User: The target is CrmE, a TNF-receptor-like protein from Oryzopoxvirus.

Target sequence: MYKYSNYILYLLILVTVARSSDSKCGVSEYYNKEHDICCRLCPAGSYAEQLCTKDNDTVCNQCPPNTFLSIPNYISSCLSCRGKCINDHVEDKPCTATSNRICKCKENKTCVLKTYDNSCRVCI

Starting binder: MAEKKFLDKIKQYKFDLKKFGISVEKVLNMGLSKSDAIKLLSDINEGAYDKSQEVKDALQEFIKSLQQ

The predicted pose of the binder on its target:
């Protein structure tokens, strides 16, 4: 369970999500105001190198190594994965184009602080 | 008490949240399900957390207080 920073941000996220259904475009689309059109999002694991135009769909590229985007999007660059699991941490799930790296504690250690996606921040 | 200290430090670094690199409005402009929107915003915030040394320091201080 995430303790403090995630709680505040979770509340902000809930307000944001309550409003997300008011999109001008359909499911898995975004509105390009410059051209007044709705366009398809890039699939998970890719980012938008160029936004759509009247003549061309969004140009999507695969996330580079050590970066990811886990959902469809039109973001201009992928997010950095967590750093390698070191010291009392071992890798539970690898960094992929669609998923962040997840760390867990070594067998004789206990996790006392987790991220929202269950990666362990502190082992003791 | 340690919880209050951590929350106070987060408020102290409030301006760093504006450095997400993506606005809430942009996420609202994607026709995403609620679960996908939550995940995207959570992933963006996690990355901002990793980049903000002030927030990392505040978290480490809170963790140390739990161990005492």
């Amino acid at each position: 369970m995430y303790k403090y920073s995630n709680y505040i941000l979770y509340l902000l996220i809930l307000v944001t999500v309550a409003r997300s259904s008011d999109s001008k475009c359909g499911v898995s689309e975004y509105y390009n105001k410059e051209h007044d059109i709705c366009c398809r999002l890039c699939p998970a694991g890719s980012y938008a190198e160029q936004l759509c135009t009247k003549d061309n769909d969004t140009v999507c590229n695969q996330c580079p190594p050590n970066t990811f985007l886990s959902i469809p999007n039109y973001i201009s660059s992928c997010l950095s994965c967590r750093g390698k699991c070191i010291n009392d941490h071992v890798e539970d799930k690898p960094c992929t184009a669609t998923s962040n790296r997840i760390c867990k504690c070594k067998e004789n250690k206990t996790c006392v602080l987790k991220t929202y996606d269950n990666s362990c921040r502190v082992c003791i | 008490m340690a919880e209050k200290k951590f929350l106070d430090k987060i408020k102290q670094y409030k301006f760093d949240l504006k450095k997400f690199g993506i606005s809430v409005e942009k996420v609202l402009n994607m026709g995403l399900s609620k679960s996908d929107a939550i995940k995207l915003l959570s992933d963006i915030n996690e990355g901002a957390y990793d980049k903000s040394q002030e927030v990392k320091d505040a978290l480490q201080e809170f963790i140390k207080s739990l161990q005492q």

Advisor: All structures here are computed, and each change in binding reflects how a prediction rates that variant's interface, not a measurement.

User: The first trial is M30I. In the binder's loop, M30 rests against the target's L41, N73, Y74 and I75. What happens?

Advisor: Predicted binding is essentially unchanged, and the starting binder remains the working design. Isoleucine keeps the target's L41, N73 and Y74, but the pose shifts and both it and the binder's I22 lose touch with I75. A shorter, branched hydrophobic side chain seems tolerable in this background.

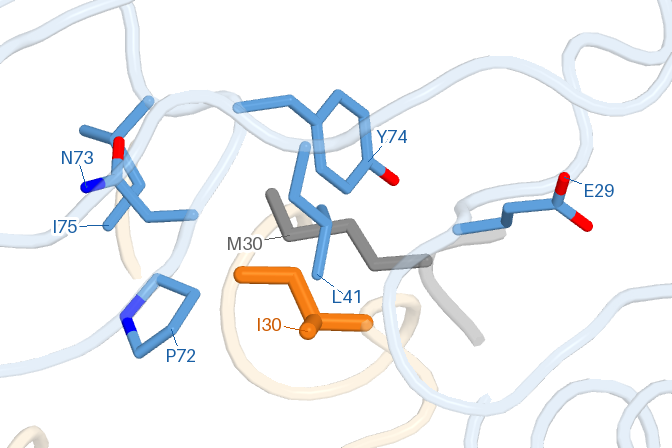
M30I is shown near the target's L41, N73, Y74 and I75, with the old side chain gray, the new one orange and target residues blue. In every panel, a dashed line is a polar contact in that particular model; a bond that most other predictions lack is treated as absent in the text.

User: What about L7F with E46R? L7, in helix 1, has no regular target contact. E46, in helix 2, touches the target's T115 and forms salt bridges with R82 and R121.

Advisor: The pair scores below the working design, and no reliable pose emerges. Putting a positive charge beside the target's arginines probably turns attraction into repulsion, though L7F may contribute.

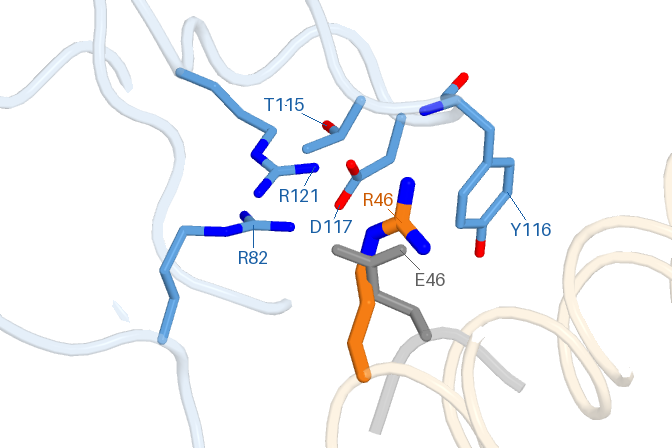
E46R is shown with the target's R82, T115 and R121.

User: And S23R? This helix 1 serine makes no lasting contact with the target.

Advisor: That is a large predicted gain, and it enters the working design. The arginine lies against the target's I75 and L79 and hydrogen-bonds to the backbone of S77 and C78, as well as the S77 side chain. The pose shifts, and the binder's I22 leaves I75. Arginine's length likely lets it cover hydrophobic surface while reaching polar groups that serine cannot.

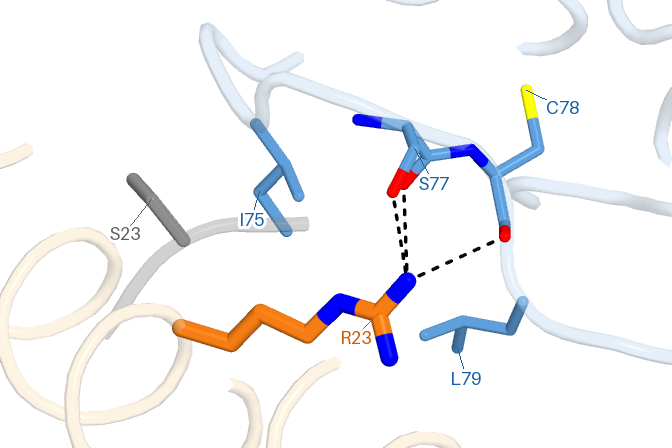
S23R is shown with the target's I75, S77, C78 and L79, the old binder overlaid on the new pose.

User: How do K19L and D43V fare together? K19, in helix 1, grazes the target's S77. D43, in helix 2, touches its F68 and hydrogen-bonds to S70 and Y116.

Advisor: Predicted binding is sharply reduced, with no dependable placement of the binder. Valine's side chain cannot replace aspartate's hydrogen bonds, a plausible cause, but the substitutions are not separated.

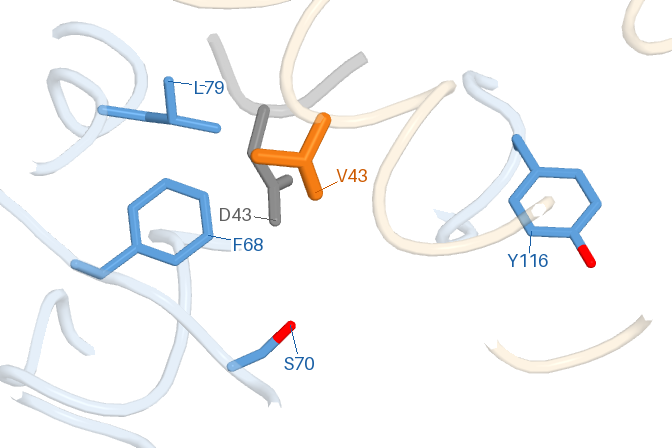
D43V is shown with the target's F68, S70 and Y116.

User: What does M30I do now that the binder has R23? M30 still meets the target's L41, N73, Y74 and I75.

Advisor: Here it scores far below the working design. In a shifted pose, I30 touches the target's S20 and S23 instead, and the binder's R23 loses I75 and its hydrogen bonds to S77. The arrangement that R23 favors may depend more on methionine's reach than the starting one does.

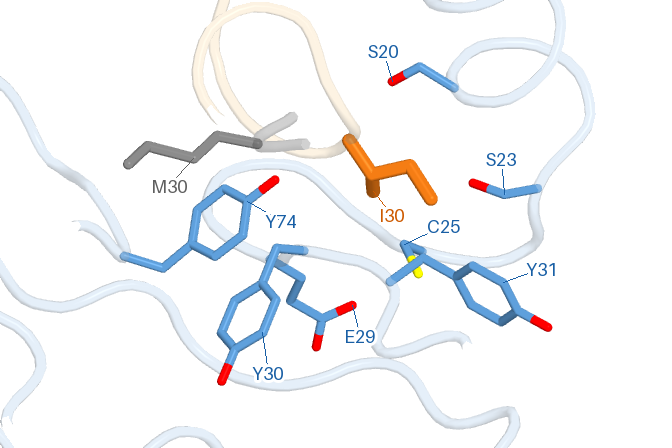
M30I is shown with the target's S20, S23 and Y74.

User: Next is G31M. This loop glycine forms backbone hydrogen bonds with the backbone of the target's S28 and E29.

Advisor: It is computed to be very unfavorable, and the model cannot settle on a pose. Glycine probably permits a close approach or a backbone shape that a bulky side chain prevents.

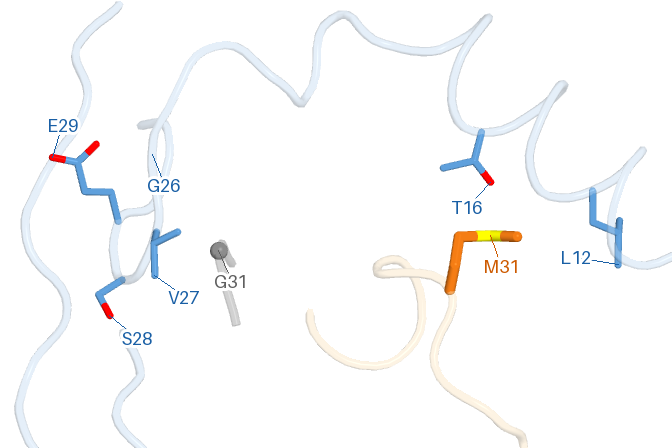
G31M is shown near the target's S28 and E29, the variant overlaid on the earlier pose.

User: What about M30Y, putting a ring where methionine touches the target's L41, N73, Y74 and I75?

Advisor: The variant is far inferior by the score. The binder adopts a different pose, with tyrosine touching only the target's Y74. A rigid ring seems a poor fit for the space that flexible methionine occupies.

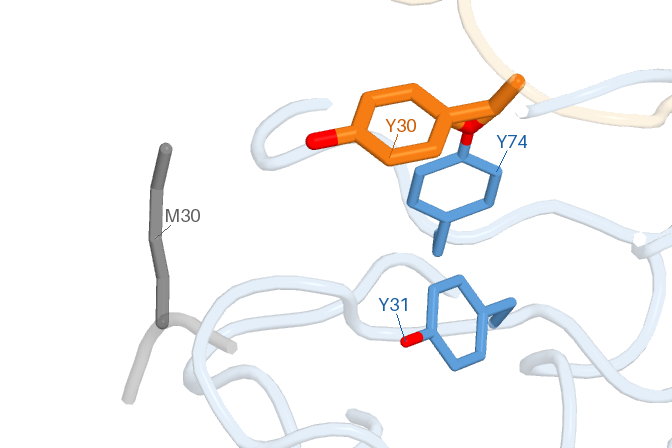
M30Y is shown with the target's Y31 and Y74, the old binder overlaid on the new pose.

User: And K18I, at a helix 1 position with no consistent target contact?

Advisor: Predicted binding is improved, so I18 joins R23 in the working design. Isoleucine makes no consistent target contact either, and the contacts do not explain the gain.

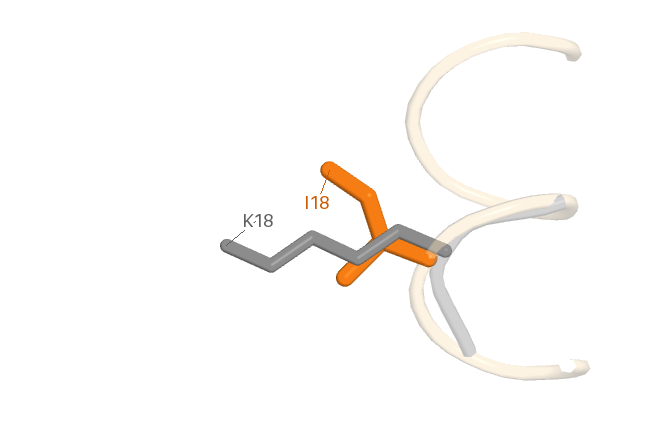
K18I is shown, with no target residue near enough to draw.

User: The next trial combines D8S in helix 1 and A37Q in helix 2. Neither original residue regularly touches the target.

Advisor: The result is a predicted loss. The new residues also make no regular contact, yet the pose shifts. The binder's K26 loses its hydrogen bond to the target's Y74 backbone, E46 leaves T115, and Y49 leaves R121. The effect looks indirect and cannot be assigned to either substitution.

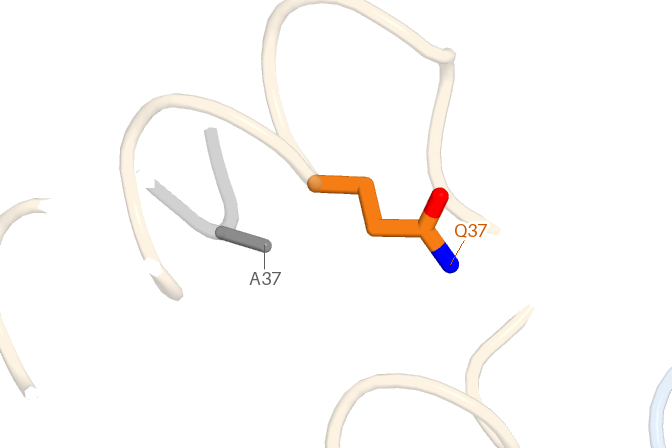
A37Q is shown, with no target residue within drawing range.

User: What about K19Q with N29L, both in helix 1? K19 brushes the target's S77, while N29 hydrogen-bonds to its Y74 and the backbone of Y31.

Advisor: Together they score well below the working design. Q19 has no stable contact, and L29 meets the target's K33 in a shifted pose. The binder's E25 gains a salt bridge to K33, but R23 loses I75 and its backbone partners at S77 and C78. Losing asparagine's hydrogen bonds may unseat the binder, although K19Q could share responsibility.

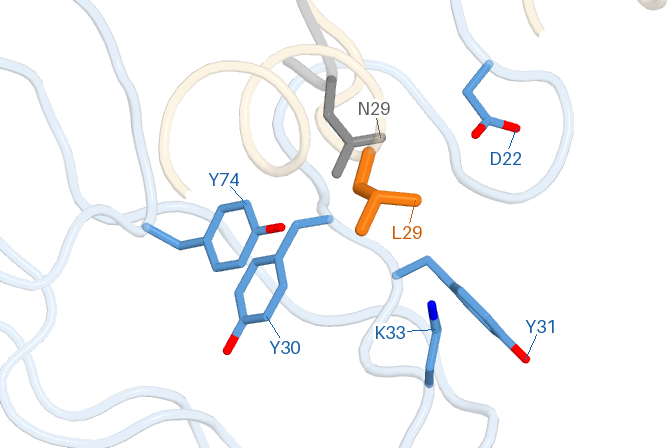
N29L is shown with the target's Y31, K33 and Y74.

User: How does M30I behave with both I18 and R23 in the binder? Methionine's partners remain the target's L41, N73, Y74 and I75.

Advisor: It brings a large predicted loss and no trustworthy pose. A substitution that is neutral in the starting binder is thus costly in both backgrounds containing R23, suggesting that tolerance depends on the rest of the interface.

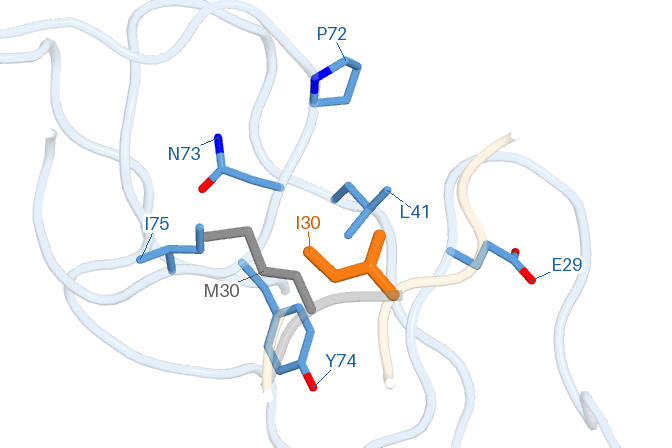
M30I is shown with the target's L41, N73, Y74 and I75.

User: And K26L with L32M? K26, in helix 1, lies against the target's Y74 and hydrogen-bonds to its backbone. L32, in the loop, touches the target's I71.

Advisor: This pair is computed to be strongly unfavorable. L26 still touches Y74, with a hydrogen bond through its own backbone, and M32 keeps I71. But the pose shifts, breaking hydrogen bonds from the binder's R23, N29 and D43 to the target's C78, Y31 and Y116, respectively. Keeping local neighbors is apparently not enough, though either substitution could cause the movement.

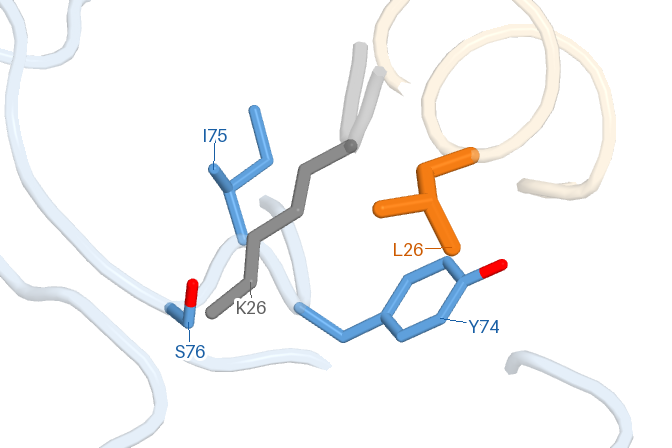
K26L is shown with the target's Y74, I75 and S76.

User: What does Y49I do? The tyrosine, in helix 2, leans on the target's R121.

Advisor: It scores about level, and the working design keeps Y49. Isoleucine only skims R121, so the ring's contact probably contributes little.

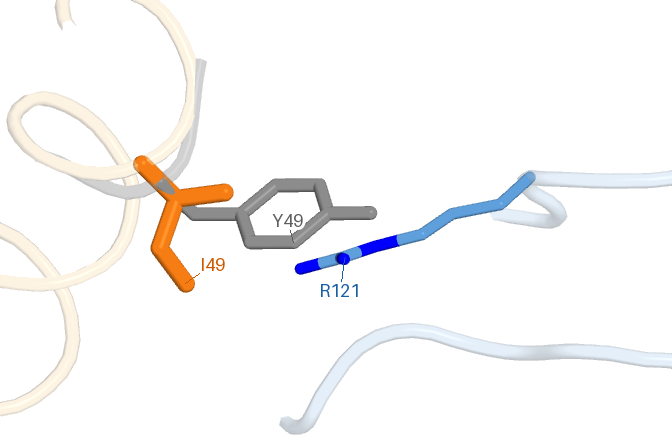
Y49I is shown with the target's R121.

User: And L40F? This helix 2 leucine sits against the target's I71 and I75.

Advisor: Predicted binding is greatly reduced. Phenylalanine keeps those partners and adds the target's L69 and L79, while the binder's K26 gains I75. However, the pose shifts, and R23 loses I75 and its hydrogen bonds to the S77 and C78 backbone. The larger ring likely gains its contacts at the expense of more valuable ones.

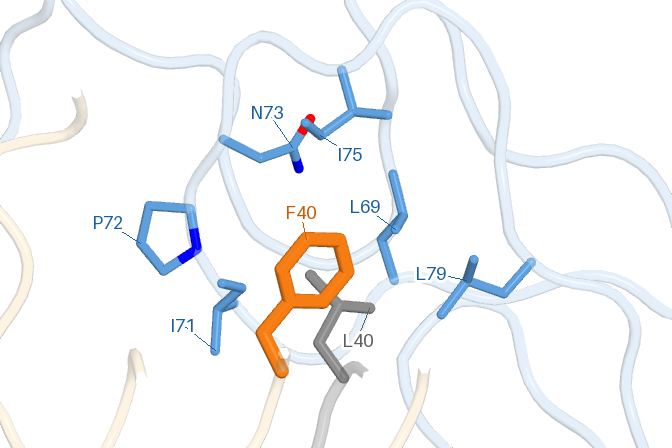
L40F is shown with the target's L69, I71, I75 and L79.

User: What about K26D with L40K? K26 touches and hydrogen-bonds to the target's Y74, and L40 covers its I71 and I75.

Advisor: The combination is far inferior by the score, leaving no credible pose. Aspartate cannot donate lysine's hydrogen bond to a backbone carbonyl, and K40 would bring charge to a hydrophobic patch. Either could account for the loss.

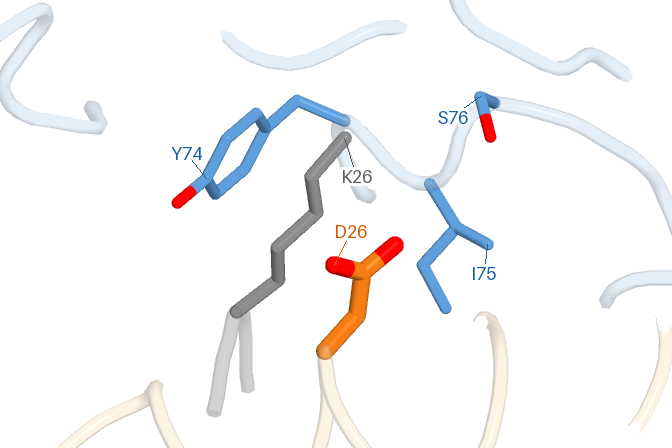
K26D is shown near the target's Y74, I75 and S76, the variant overlaid on the earlier pose.

User: How about K39Q, where the helix 2 lysine contacts the target's I71?

Advisor: It scores far below the working design. Glutamine makes only glancing contact with the target's S70 and Y116. As the pose shifts, the binder's A58 meets the target's Y7, R23 loses its hydrogen bond to the S77 backbone, and Y49 leaves R121. Lysine's long hydrocarbon stem may help seat the helix against I71.

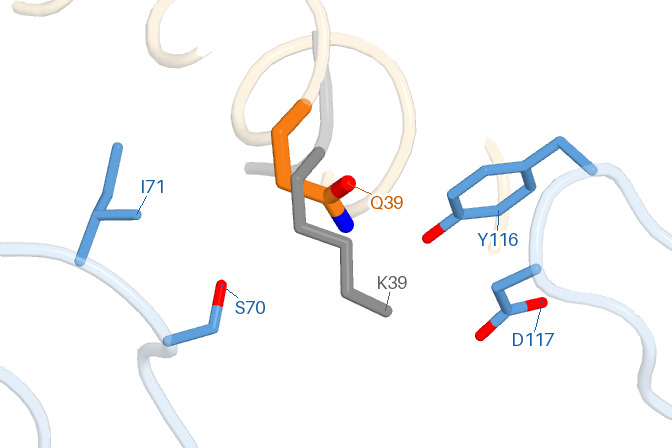
K39Q is shown with the target's S70, I71 and Y116.

User: And N29K with E46F? N29 hydrogen-bonds to the target's Y31 and Y74. E46 forms salt bridges with its R82 and R121 and touches T115 and Y116.

Advisor: There is a steep predicted loss. K29 sits near the like charge of the target's R19, while F46 touches R82, T115 and Y116 without salt bridges. In the shifted pose, the binder's F62 meets the target's I13 and V17, but R23 loses L79 and its backbone partners at S77 and C78. Both substitutions remove polar links, so both may matter.

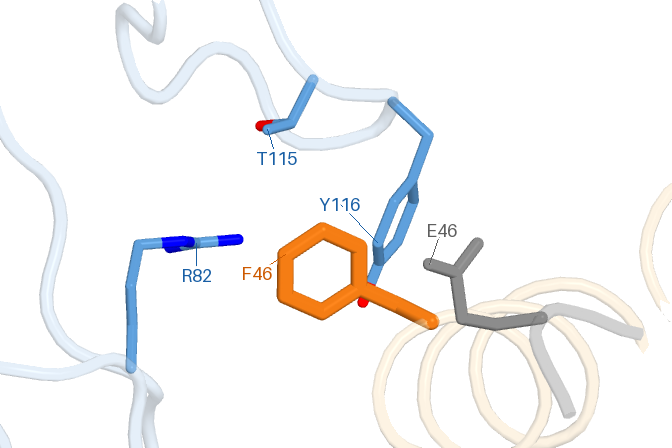
E46F is shown with the target's R82, T115 and Y116, the old binder overlaid on the new pose.

User: What about G47N with Y49I, both in helix 2? G47 has no persistent target contact, and Y49 rests on the target's R121.

Advisor: The pair scores above the working design, and both are kept. N47 touches the target's L79 and hydrogen-bonds to the backbone and side chain of S80, while I49 just grazes R121. The binder's K39 and K51 gain hydrogen bonds to the target's Y116 and S80, respectively, though D43 loses its backbone bond to Y116 and E46 fits less closely against R82. Since Y49I alone is neutral, asparagine's new contacts probably supply the gain.

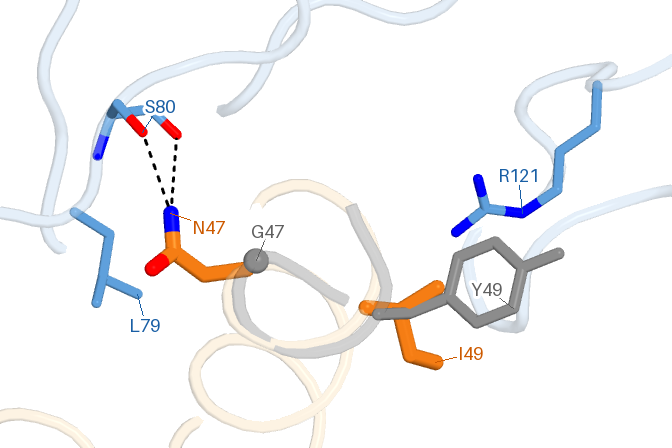
G47N and Y49I are shown with the target's L79, S80 and R121.

User: Which design is best overall?

Advisor: The one carrying K18I, S23R, G47N and Y49I. It scores far above the starting binder, with a confidently predicted interface.

Final binder: MAEKKFLDKIKQYKFDLIKFGIRVEKVLNMGLSKSDAIKLLSDINENAIDKSQEVKDALQEFIKSLQQ

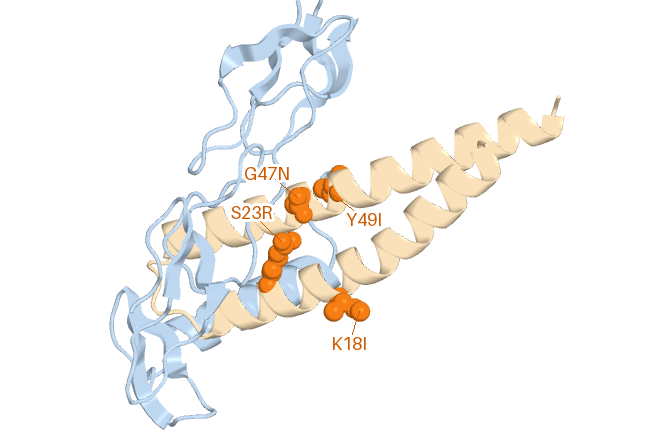
The final complex is shown with the target pale blue, the binder pale orange and the changed side chains as orange spheres.

User: What does this target want from a binder?

Advisor: The predictions favor arginine at binder position 23, reaching across the target's I75 and L79 to hydrogen-bond with S77 and C78. Many large predicted losses disrupt these contacts. They also favor flexible methionine at 30, glycine at 31, the long lysine at 39 and leucine at 40, which together engage the target's S28, E29 and the stretch from I71 to I75.

Evidence from paired substitutions is less certain, but supports the binder's hydrogen-bonding K26, N29, D43 and N47, and an acidic residue at 46 facing the target's R82 and R121. Position 49 accepts tyrosine or isoleucine, and the preference for I18 is unexplained.

The predictions argue against bulky side chains at binder positions 31 and 40, a ring at 30, isoleucine at 30 once R23 is present, and probably positive charge at 46. New contacts appear to help most when they leave the hydrogen bonds of R23 intact.